# A nanobody interface with p53 and DNA damage-regulated protein 1

The target, p53 and DNA damage-regulated protein 1 from Mucoromycota: MDILPVLEERERIADEILTDKLAIVDYDRKRNSNREALNKLKKELKNESKVWINLGDMFIRMEKDKVQTLVNKDQQHLDSEISKLHENMKEKSTRLEQIEKGNIERMGGFNLKPIEAKDIYNITRMK

The starting binder, a nanobody (VHH): QLQLVESGGGLVQAGGSLRLSCTASGSTDYMGWFRQGPGKEREFVAVIRTSDGRTYYVDSVKGRFTISRDNAKNTLYLQMNSLKSEDTAVYYCAAIKYGSILLEYWGKGTRVTVSS

Predicted structure:
Amino acid sequence: MDILPVLEERERIADEILTDKLAIVDYDRKRNSNREALNKLKKELKNESKVWINLGDMFIRMEKDKVQTLVNKDQQHLDSEISKLHENMKEKSTRLEQIEKGNIERMGGFNLKPIEAKDIYNITRMK
Amino acid sequence: QLQLVESGGGLVQAGGSLRLSCTASGSTDYMGWFRQGPGKEREFVAVIRTSDGRTYYVDSVKGRFTISRDNAKNTLYLQMNSLKSEDTAVYYCAAIKYGSILLEYWGKGTRVTVSS
């Protein structure tokens, strides 16, 4: 029995889980920056009608109400993307557990502890 | 808290040159220069993207002003050549912190006076 394809599939799934986790961290940073911007628009910039923002490679002056709309839409997008990544991570964790159960059966009942969701979390934190 | 400190302003004759500096206390995605002339609203002058050095200028200063950045010193520069009396203003350094779209960090400004 050749176990190399099984080990390669385990590593591939683990790498995908790590990639998803890093994307969540990045999206969460953007979500926090957007929350801070919305707070400033409501408080420190309460009396301003226009504000300066960056859209791509340039600064433009835009109506505050339009900026609030753009940032709120981006927040909704980021929330959706984070939710999708969490679901993807759960699915991939389940597949990794299934692969480990198959390995135990193929190895003739060696006393190997199955991988649990808690163990996957610890593995993805080790860089 | 991002802190911005400008320097280099002064009195210069028309046609002359002046170089402004701005030191940032932390990481930025973009840094730029704005100016406010007597009785006028603050206006955009130039911006540089920290990651790759891409620049953009308002038309009235193209070919005369050059924005640049020293990454090691975290310092922004504005080289102003062929100065005109209409360039007289308080020049402000401004910055966008990582991940933000809102321009919320400003220096106190440095005064540039161009005499005819």
């Amino acid at each position: 029995m050749d176990i190399l394809p099984v080990l390669e599939e385990r590593e591939r799934i683990a790498d995908e889980i790590l990639t998803d986790k890093l994307a969540i961290v990045d999206y969460d940073r953007k979500r926090n920056s957007n929350r801070e911007a919305l707070n400033k628009l409501k408080k420190e910039l309460k009396n301003e009608s226009k504000v300066w923002i960056n859209l791509g490679d340039m600064f433009i002056r835009m109506e505050k109400d339009k900026v609030q709309t753009l940032v709120n839409k981006d927040q909704q997008h980021l929330d959706s993307e984070i939710s999708k990544l969490h679901e993807n991570m759960k699915e991939k964790s389940t597949r990794l557990e299934q692969i480990e159960k198959g390995n135990i059966e193929r190895m003739g009942g060696f006393n190997l502890k199955p991988i649990e969701a808690k163990d996957i979390y610890n593995i993805t934190r080790m860089k | 808290q991002l802190q911005l400190v400008e320097s280099g302003g002064g009195l210069v004759q028309a046609g002359g040159s002046l170089r402004l500096s701005c030191t940032a206390s932390g990481s930025t995605d973009y840094m730029g220069w704005f100016r406010q002339g007597p009785g006028k609203e603050r206006e955009f002058v130039a911006v540089i993207r920290t990651s790759d050095g891409r620049t953009y200028y308002v038309d009235s200063v193209k070919g005369r002003f050059t924005i640049s950045r020293d990454n090691a010193k975290n310092t922004l520069y504005l080289q102003m050549n062929s100065l005109k009396s209409e360039d007289t203003a308080v020049y402000y350094c401004a910055a966008i912190k990582y991940g933000s779209i809102l321009l919320e960090y400003w220096g106190k400004g440095t005064r540039v006076t161009v005499s005819s």

The target's site combines a sheet face (Trp52, Asn54, Phe59), a loop (Gly56, Asp57) and a helical flank (Asp26 to Leu45). The binder's framework covers the sheet, while its CDR3 loop pairs with a target strand and reaches the flank. Numbering is sequential along each chain, not by an antibody scheme.

All structures and binding effects here are computed, not measured. Each variant is made from the parent, the best design so far, and compared with it. Substitutions are always in the binder.

## The sheet face and helical flank

What does p.Tyr30His do? Binder Tyr30 rests on target Asn54 and Phe59 and hydrogen-bonds to the Gly56 backbone.

Result: Predicted affinity holds about level, and the parent stays. Histidine makes the same contacts, so a smaller ring apparently suffices.

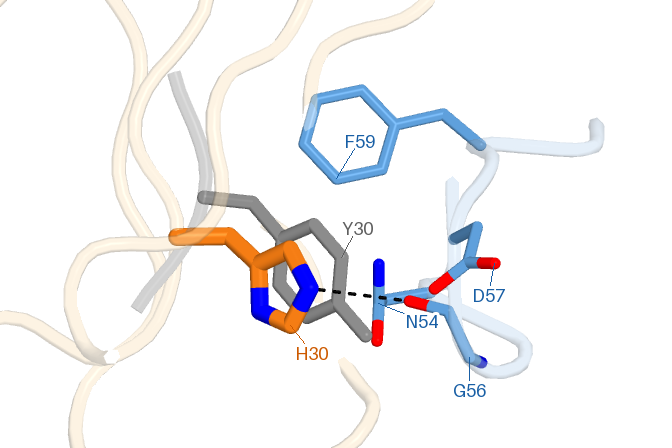
Close-up of p.Tyr30His, with the old side chain gray, the new one orange, and target Asn54, Gly56, Asp57 and Phe59 blue. Throughout, dashed lines are the polar contacts of just the one model drawn; the text counts only contacts that most of the models share.

How does p.Tyr98Val + p.Leu102Ile fare? Binder Tyr98 hydrogen-bonds to target Asp26 and lies against Arg29; binder Leu102 touches target Ala37, Leu41 and Val51.

Result: The variant comes out behind in the prediction and cannot be placed reliably on the target. Losing the ring or changing the branching at 102 could be responsible, but neither substitution is isolated.

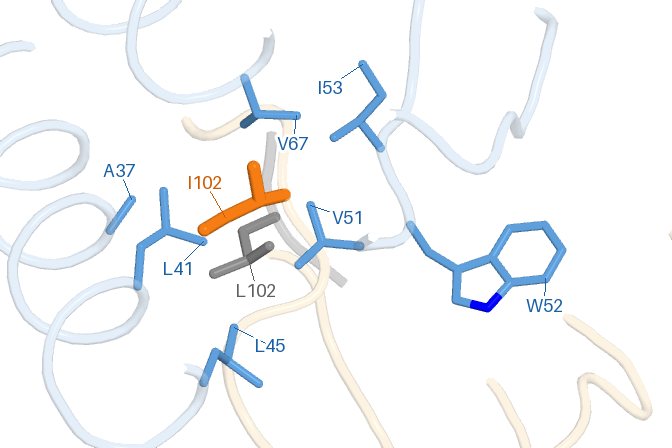
The p.Leu102Ile substitution near target Ala37, Leu41, Leu45 and Val51.

## The charged rim

What follows from p.Tyr56His? Binder Tyr56 only grazes target Asp57.

Result: The substitution is predicted to be harmless but is not kept. Histidine also just brushes Asp57, so there is probably little to gain or lose.

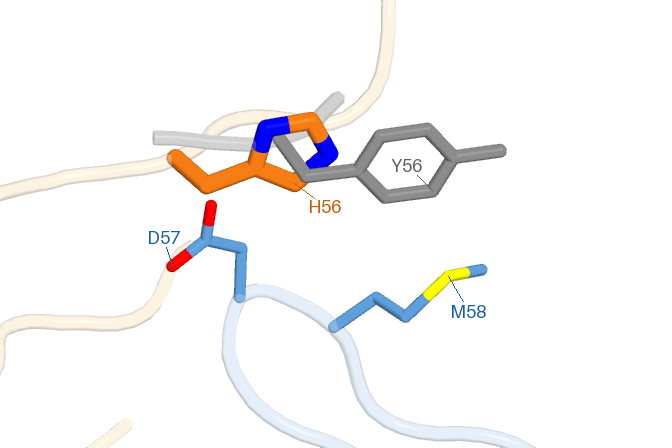
The p.Tyr56His substitution with target Asp57 and Met58.

What happens with p.Arg54Lys? Binder Arg54 forms a salt bridge with target Asp57.

Result: Predicted affinity is about the same, and the parent stands. Lysine finds no lasting contact, suggesting that this bridge contributes little, perhaps because binder Arg49 also pairs with target Asp57.

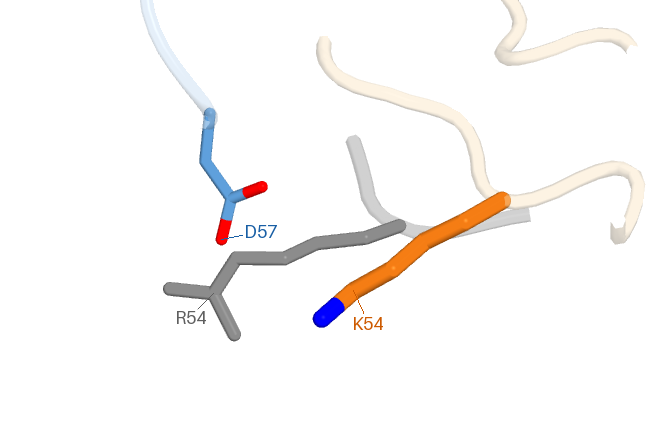
The p.Arg54Lys substitution with target Asp57.

What is the effect of p.Glu104Arg? Binder Glu104 lies against target Lys40, close to the like charge of target Glu36.

Result: Predicted affinity decreases, and no dependable binding arrangement emerges. Although a positive charge might suit Glu36, repulsion from Lys40 or arginine's extra bulk may outweigh that benefit.

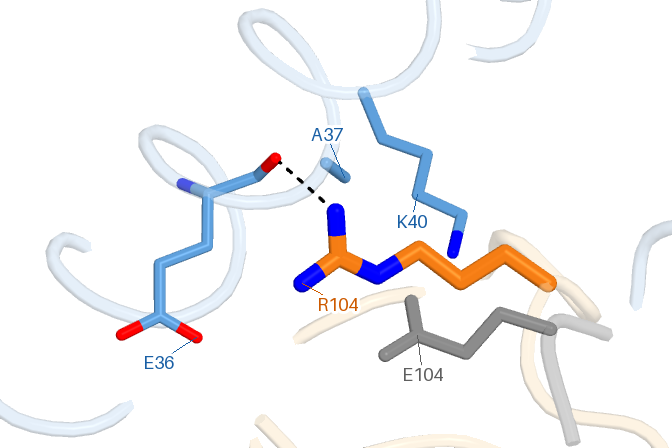
The p.Glu104Arg substitution beside target Glu36, Ala37 and Lys40.

How does p.Arg54Tyr compare? It replaces the binder arginine that bridges to target Asp57 with an uncharged ring.

Result: It is predicted to be tolerated, without displacing the parent. Tyrosine leans on Asp57, and binder Tyr30 gains packing against target Gly56. Again the charge seems dispensable.

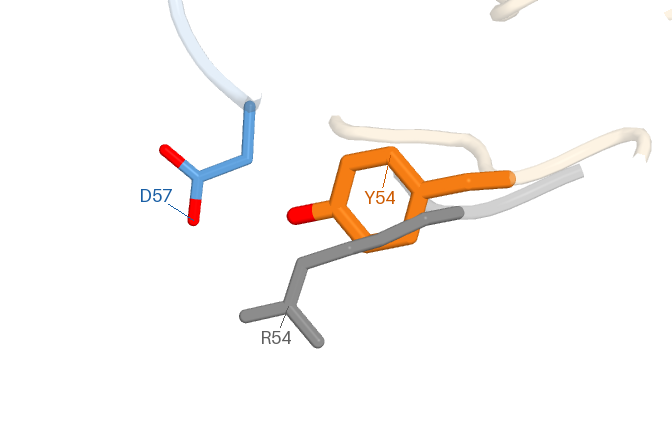
The p.Arg54Tyr substitution with target Asp57.

## The CDR3 strand and its surroundings

What does p.Gly32Trp + p.Gly99Leu do? Binder Gly32 has no consistent target contact, and Gly99 just reaches target Ser33.

Result: The variant comes out about even in the prediction and is set aside. Trp32 meets target Phe59, while Leu99 packs against target Lys30 and makes a backbone hydrogen bond to it. Binder Leu103 also gains target Ile53. Losses may offset these gains: binder Tyr30 leaves target Asn54, Ile96 leaves target Phe59, and Tyr98 loses its hydrogen bond to target Asp26.

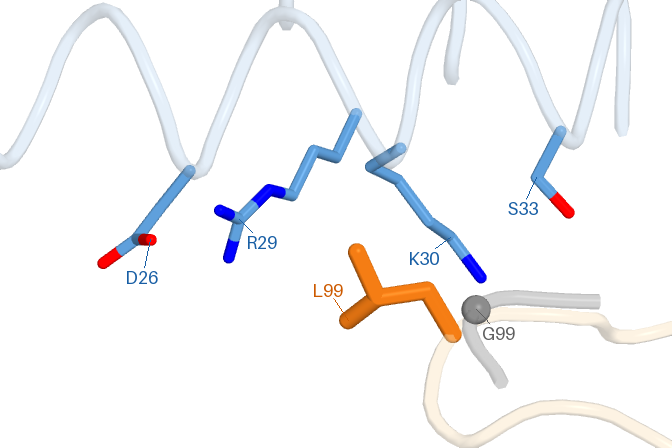
The p.Gly99Leu substitution near target Asp26, Arg29, Lys30 and Ser33.

What comes of p.Leu103Ile? Binder Leu103 hydrogen-bonds backbone to backbone with target Trp52, and its side chain rests on Trp52 and Phe59.

Result: Predicted affinity is essentially unchanged, so leucine stays. Isoleucine preserves these contacts, as seems reasonable for an equally large hydrophobic residue.

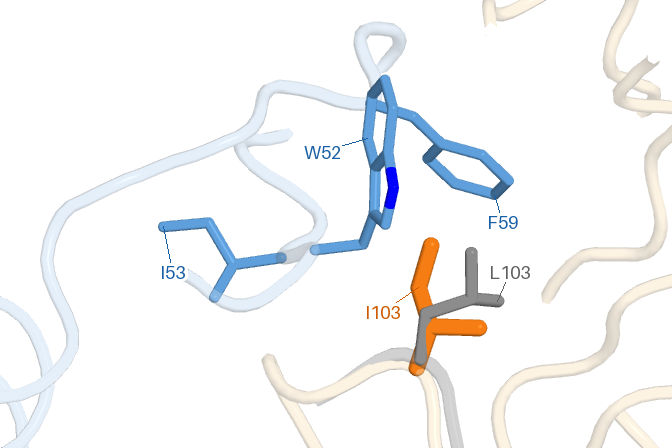
The p.Leu103Ile substitution with target Trp52, Ile53 and Phe59.

How does p.Leu102Glu fare? Binder Leu102 sits among target Ala37, Leu41 and Val51.

Result: The substitution is predicted to be severely damaging, and the complex cannot be modelled with confidence. A carboxylate would likely give up water here without compensation from these nonpolar neighbours.

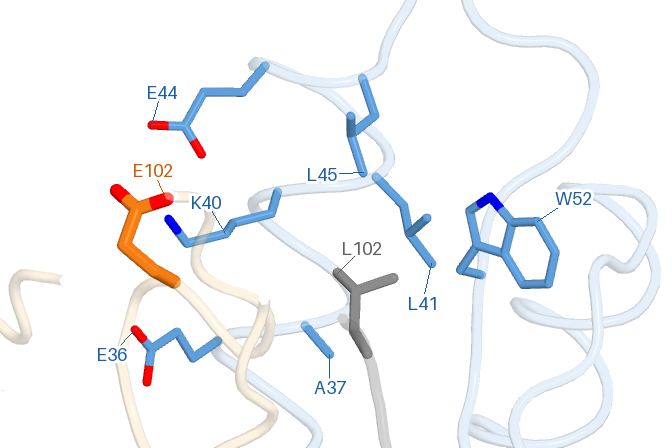
The p.Leu102Glu variant laid onto the parent's pose, near target Ala37, Lys40, Leu41 and Leu45.

What about p.Leu102Asn? A neutral amide now replaces the leucine touching target Ala37, Leu41 and Val51.

Result: Predicted affinity decreases sharply, again with no trustworthy placement. Charge alone therefore seems an insufficient explanation; this patch probably needs a hydrophobic partner.

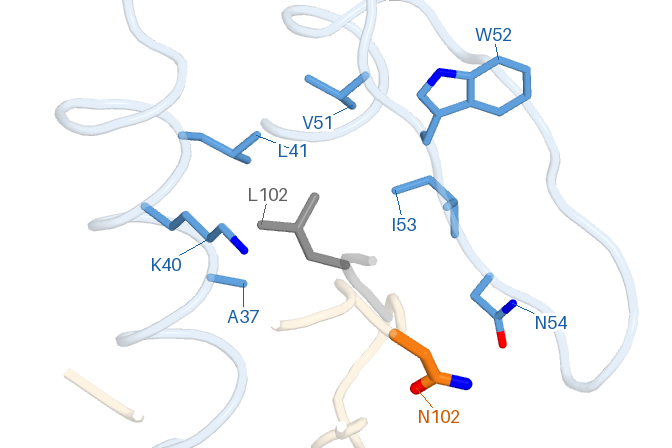
The p.Leu102Asn substitution near target Ala37, Lys40, Leu41 and Val51.

What happens with p.Leu103Val? Binder Leu103 pairs with the backbone of target Trp52 and covers Trp52 and Phe59.

Result: The modelled interface improves, and this variant becomes the parent. Valine keeps those contacts, and binder Ile101 now reaches target Ile53. Beta-branched residues suit strands, but isoleucine is also beta-branched and brings no gain. Valine's smaller size may let the strand settle more snugly.

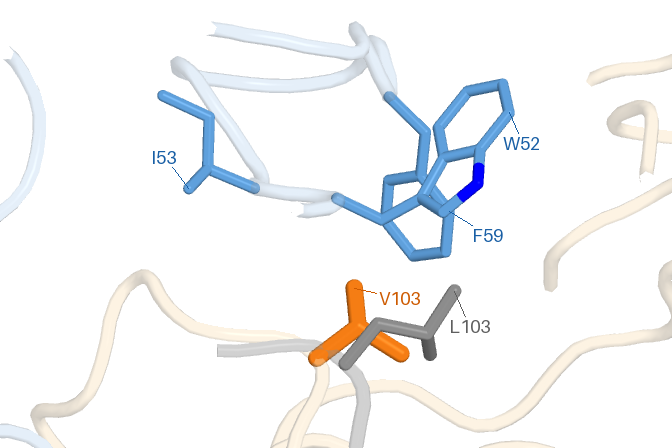
The p.Leu103Val substitution with target Trp52, Ile53 and Phe59.

## Across the sheet, loop and flank

What is the effect of p.Tyr30His + p.Ser100Met? Binder Tyr30 contacts target Asn54, Phe59 and the Gly56 backbone; Ser100 only skims target Ser33, Asn34 and Ala37.

Result: The pair comes out far ahead in the prediction, and both substitutions are carried forward. His30 keeps tyrosine's contacts, while Met100 lies against target Glu36 and Ala37. Binder Tyr56 gains packing with target Met58, Gly99 a backbone hydrogen bond to target Lys30, and Glu104 a salt bridge with target Lys40. The previous parent's bridge from binder Lys97 to target Glu36 disappears, as do Tyr98's contacts with target Asp26.

Since p.Tyr30His alone changes little in the starting design, methionine's longer, nonpolar reach is the likelier cause, although it is not tested separately.

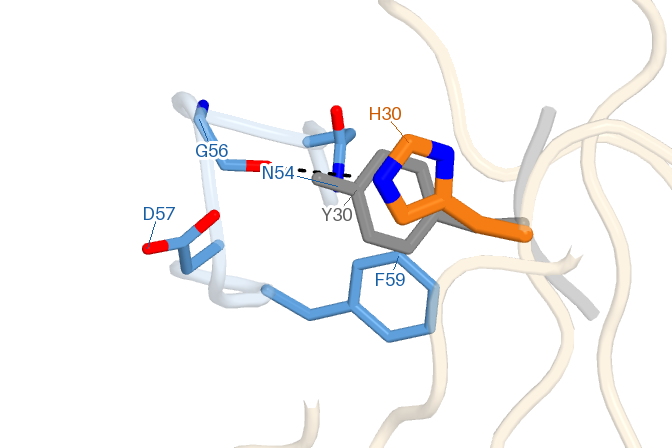
The p.Tyr30His substitution beside target Asn54, Gly56, Asp57 and Phe59.

What does p.His30Gln do? Binder His30 rests on target Asn54 and Phe59 and hydrogen-bonds to the Gly56 backbone.

Result: The modelled interface deteriorates, so histidine remains. Glutamine hydrogen-bonds to both Gly56 and Asn54 but loses the packing. A flat ring, shared by tyrosine and histidine, seems worth more than the added bond.

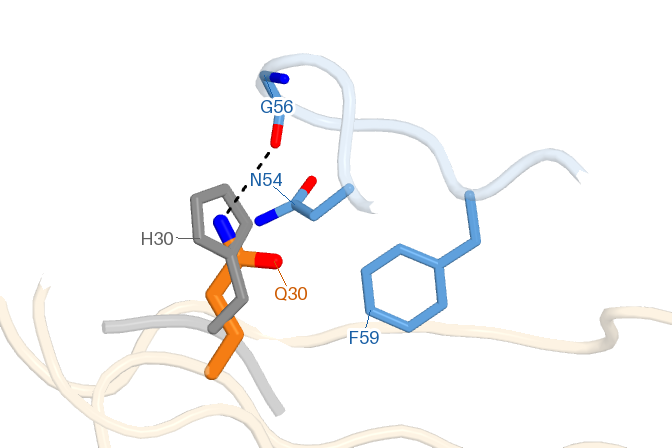
The p.His30Gln substitution with target Asn54, Gly56 and Phe59.

How does p.Arg54His compare? In this parent, binder Arg54 both lies against target Asp57 and forms a salt bridge with it.

Result: Predicted affinity hardly moves, and arginine is retained. Histidine keeps the packing without the bridge, while binder Arg49 gains a hydrogen bond to the backbone of target Gly56. As with lysine and tyrosine, the position appears permissive.

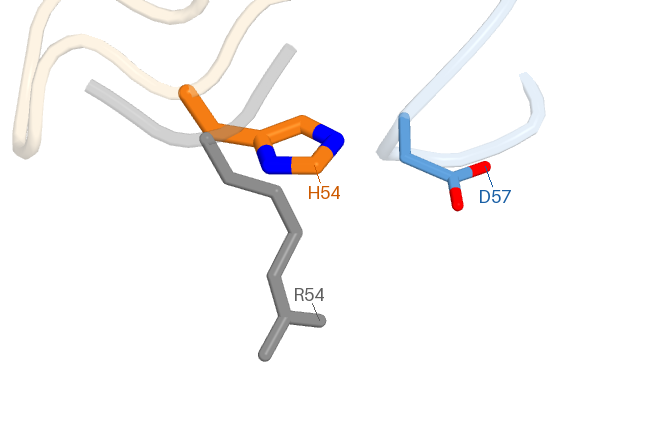
The p.Arg54His substitution with target Asp57.

What follows from p.Tyr98Leu? Binder Tyr98 now rests on target Arg29 and makes a backbone hydrogen bond to target Ser33.

Result: This is predicted to be very harmful. Leucine merely brushes Ser33, although binder Glu104 gains packing against target Lys40. Tyrosine's long aromatic side chain probably reaches the helix in a way leucine cannot, which also fits the earlier variant containing valine here.

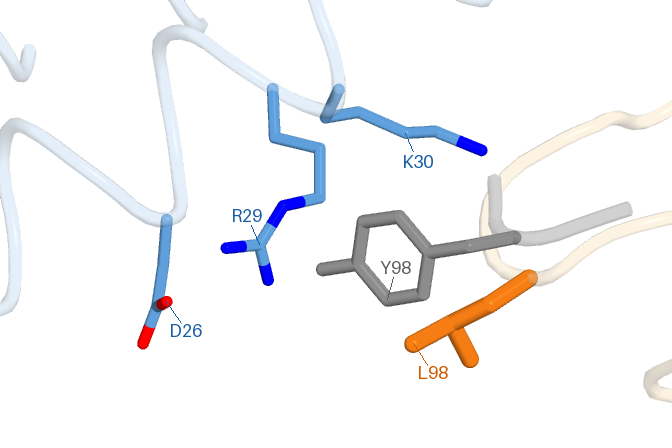
The p.Tyr98Leu substitution near target Asp26, Arg29 and Lys30.

What comes of p.Leu102Tyr? Binder Leu102 still occupies the patch formed by target Ala37, Leu41 and Val51.

Result: The variant falls far behind in the prediction, and its position on the target is uncertain. Tyrosine may be too bulky or too polar at its tip. Together, the variants at 102 suggest that both leucine's shape and its hydrophobicity matter.

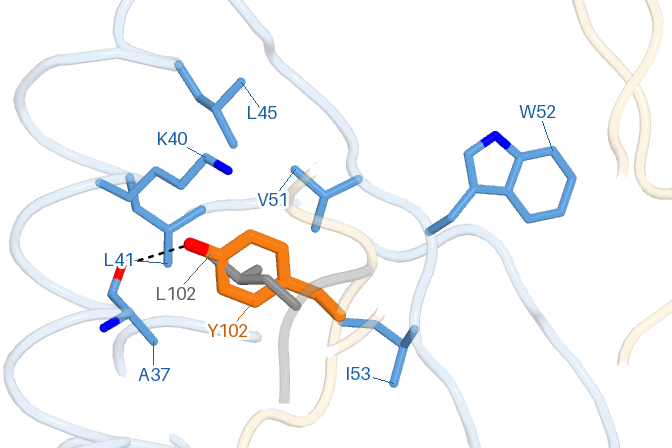
The p.Leu102Tyr substitution near target Ala37, Leu41, Leu45 and Val51.

What happens with p.Ile96Asn? Binder Ile96 sits against target Asn54 and Phe59.

Result: Predicted affinity increases, and the variant becomes the parent. Asn96 gives up Phe59 but stays against Asn54 and hydrogen-bonds to it, as binder His30 now does too. Binder Tyr98 gains hydrogen bonds to target Asp26 and Lys30. The backbone bonds from binder Tyr98 to target Ser33 and from Gly99 to target Lys30 are lost, along with Leu102's contact with target Val51. Supplying polar partners for the Asn54 amide plausibly explains the gain, though the shifts along the helix may contribute.

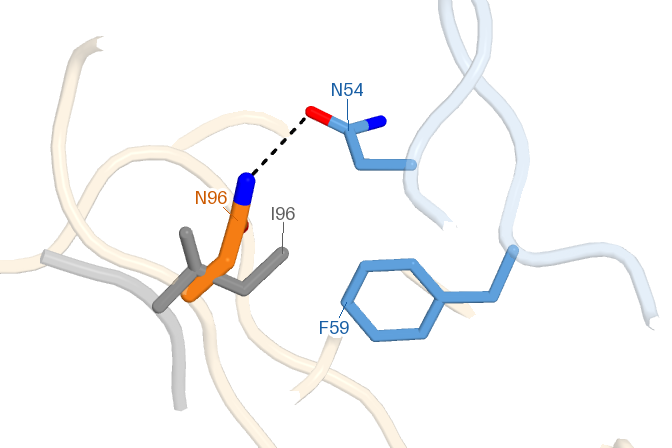
The p.Ile96Asn substitution with target Asn54 and Phe59.

## The whole interface

The best design carries p.Tyr30His + p.Ile96Asn + p.Ser100Met + p.Leu103Val. It comes out far ahead of the start in the prediction, with a confidently modelled interface.

Its sequence: QLQLVESGGGLVQAGGSLRLSCTASGSTDHMGWFRQGPGKEREFVAVIRTSDGRTYYVDSVKGRFTISRDNAKNTLYLQMNSLKSEDTAVYYCAANKYGMILVEYWGKGTRVTVSS

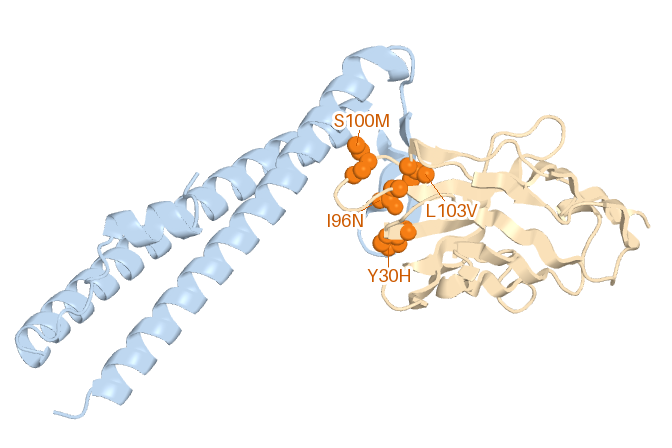
The final complex, with the target pale blue, the binder pale orange and side chains that differ from the start as orange spheres.

The predictions favor a binder that extends the target's sheet, with Ile101 and a compact Val103 pairing with the backbones of target Asn54 and Trp52. Hydrophobic binder residues Phe34, Phe44, Val47 and Trp106 cover the target's Trp52 and Phe59 surface, while binder Glu41 and Arg49 bridge to target Arg61 and Asp57. Of these binder positions, only 103 is tested by substitution.

Around target Asn54, the predictions favor a hydrogen-bonding ring at binder position 30 and a small amide at 96. Along the helical flank, they favor binder Tyr98, Leu102 and probably Met100. Binder positions 54 and 56 accept the substitutions tried, with no predicted gain.

They argue against polar or bulky residues at binder position 102, losing the ring at 30 or 98, and placing arginine at 104 beside target Lys40.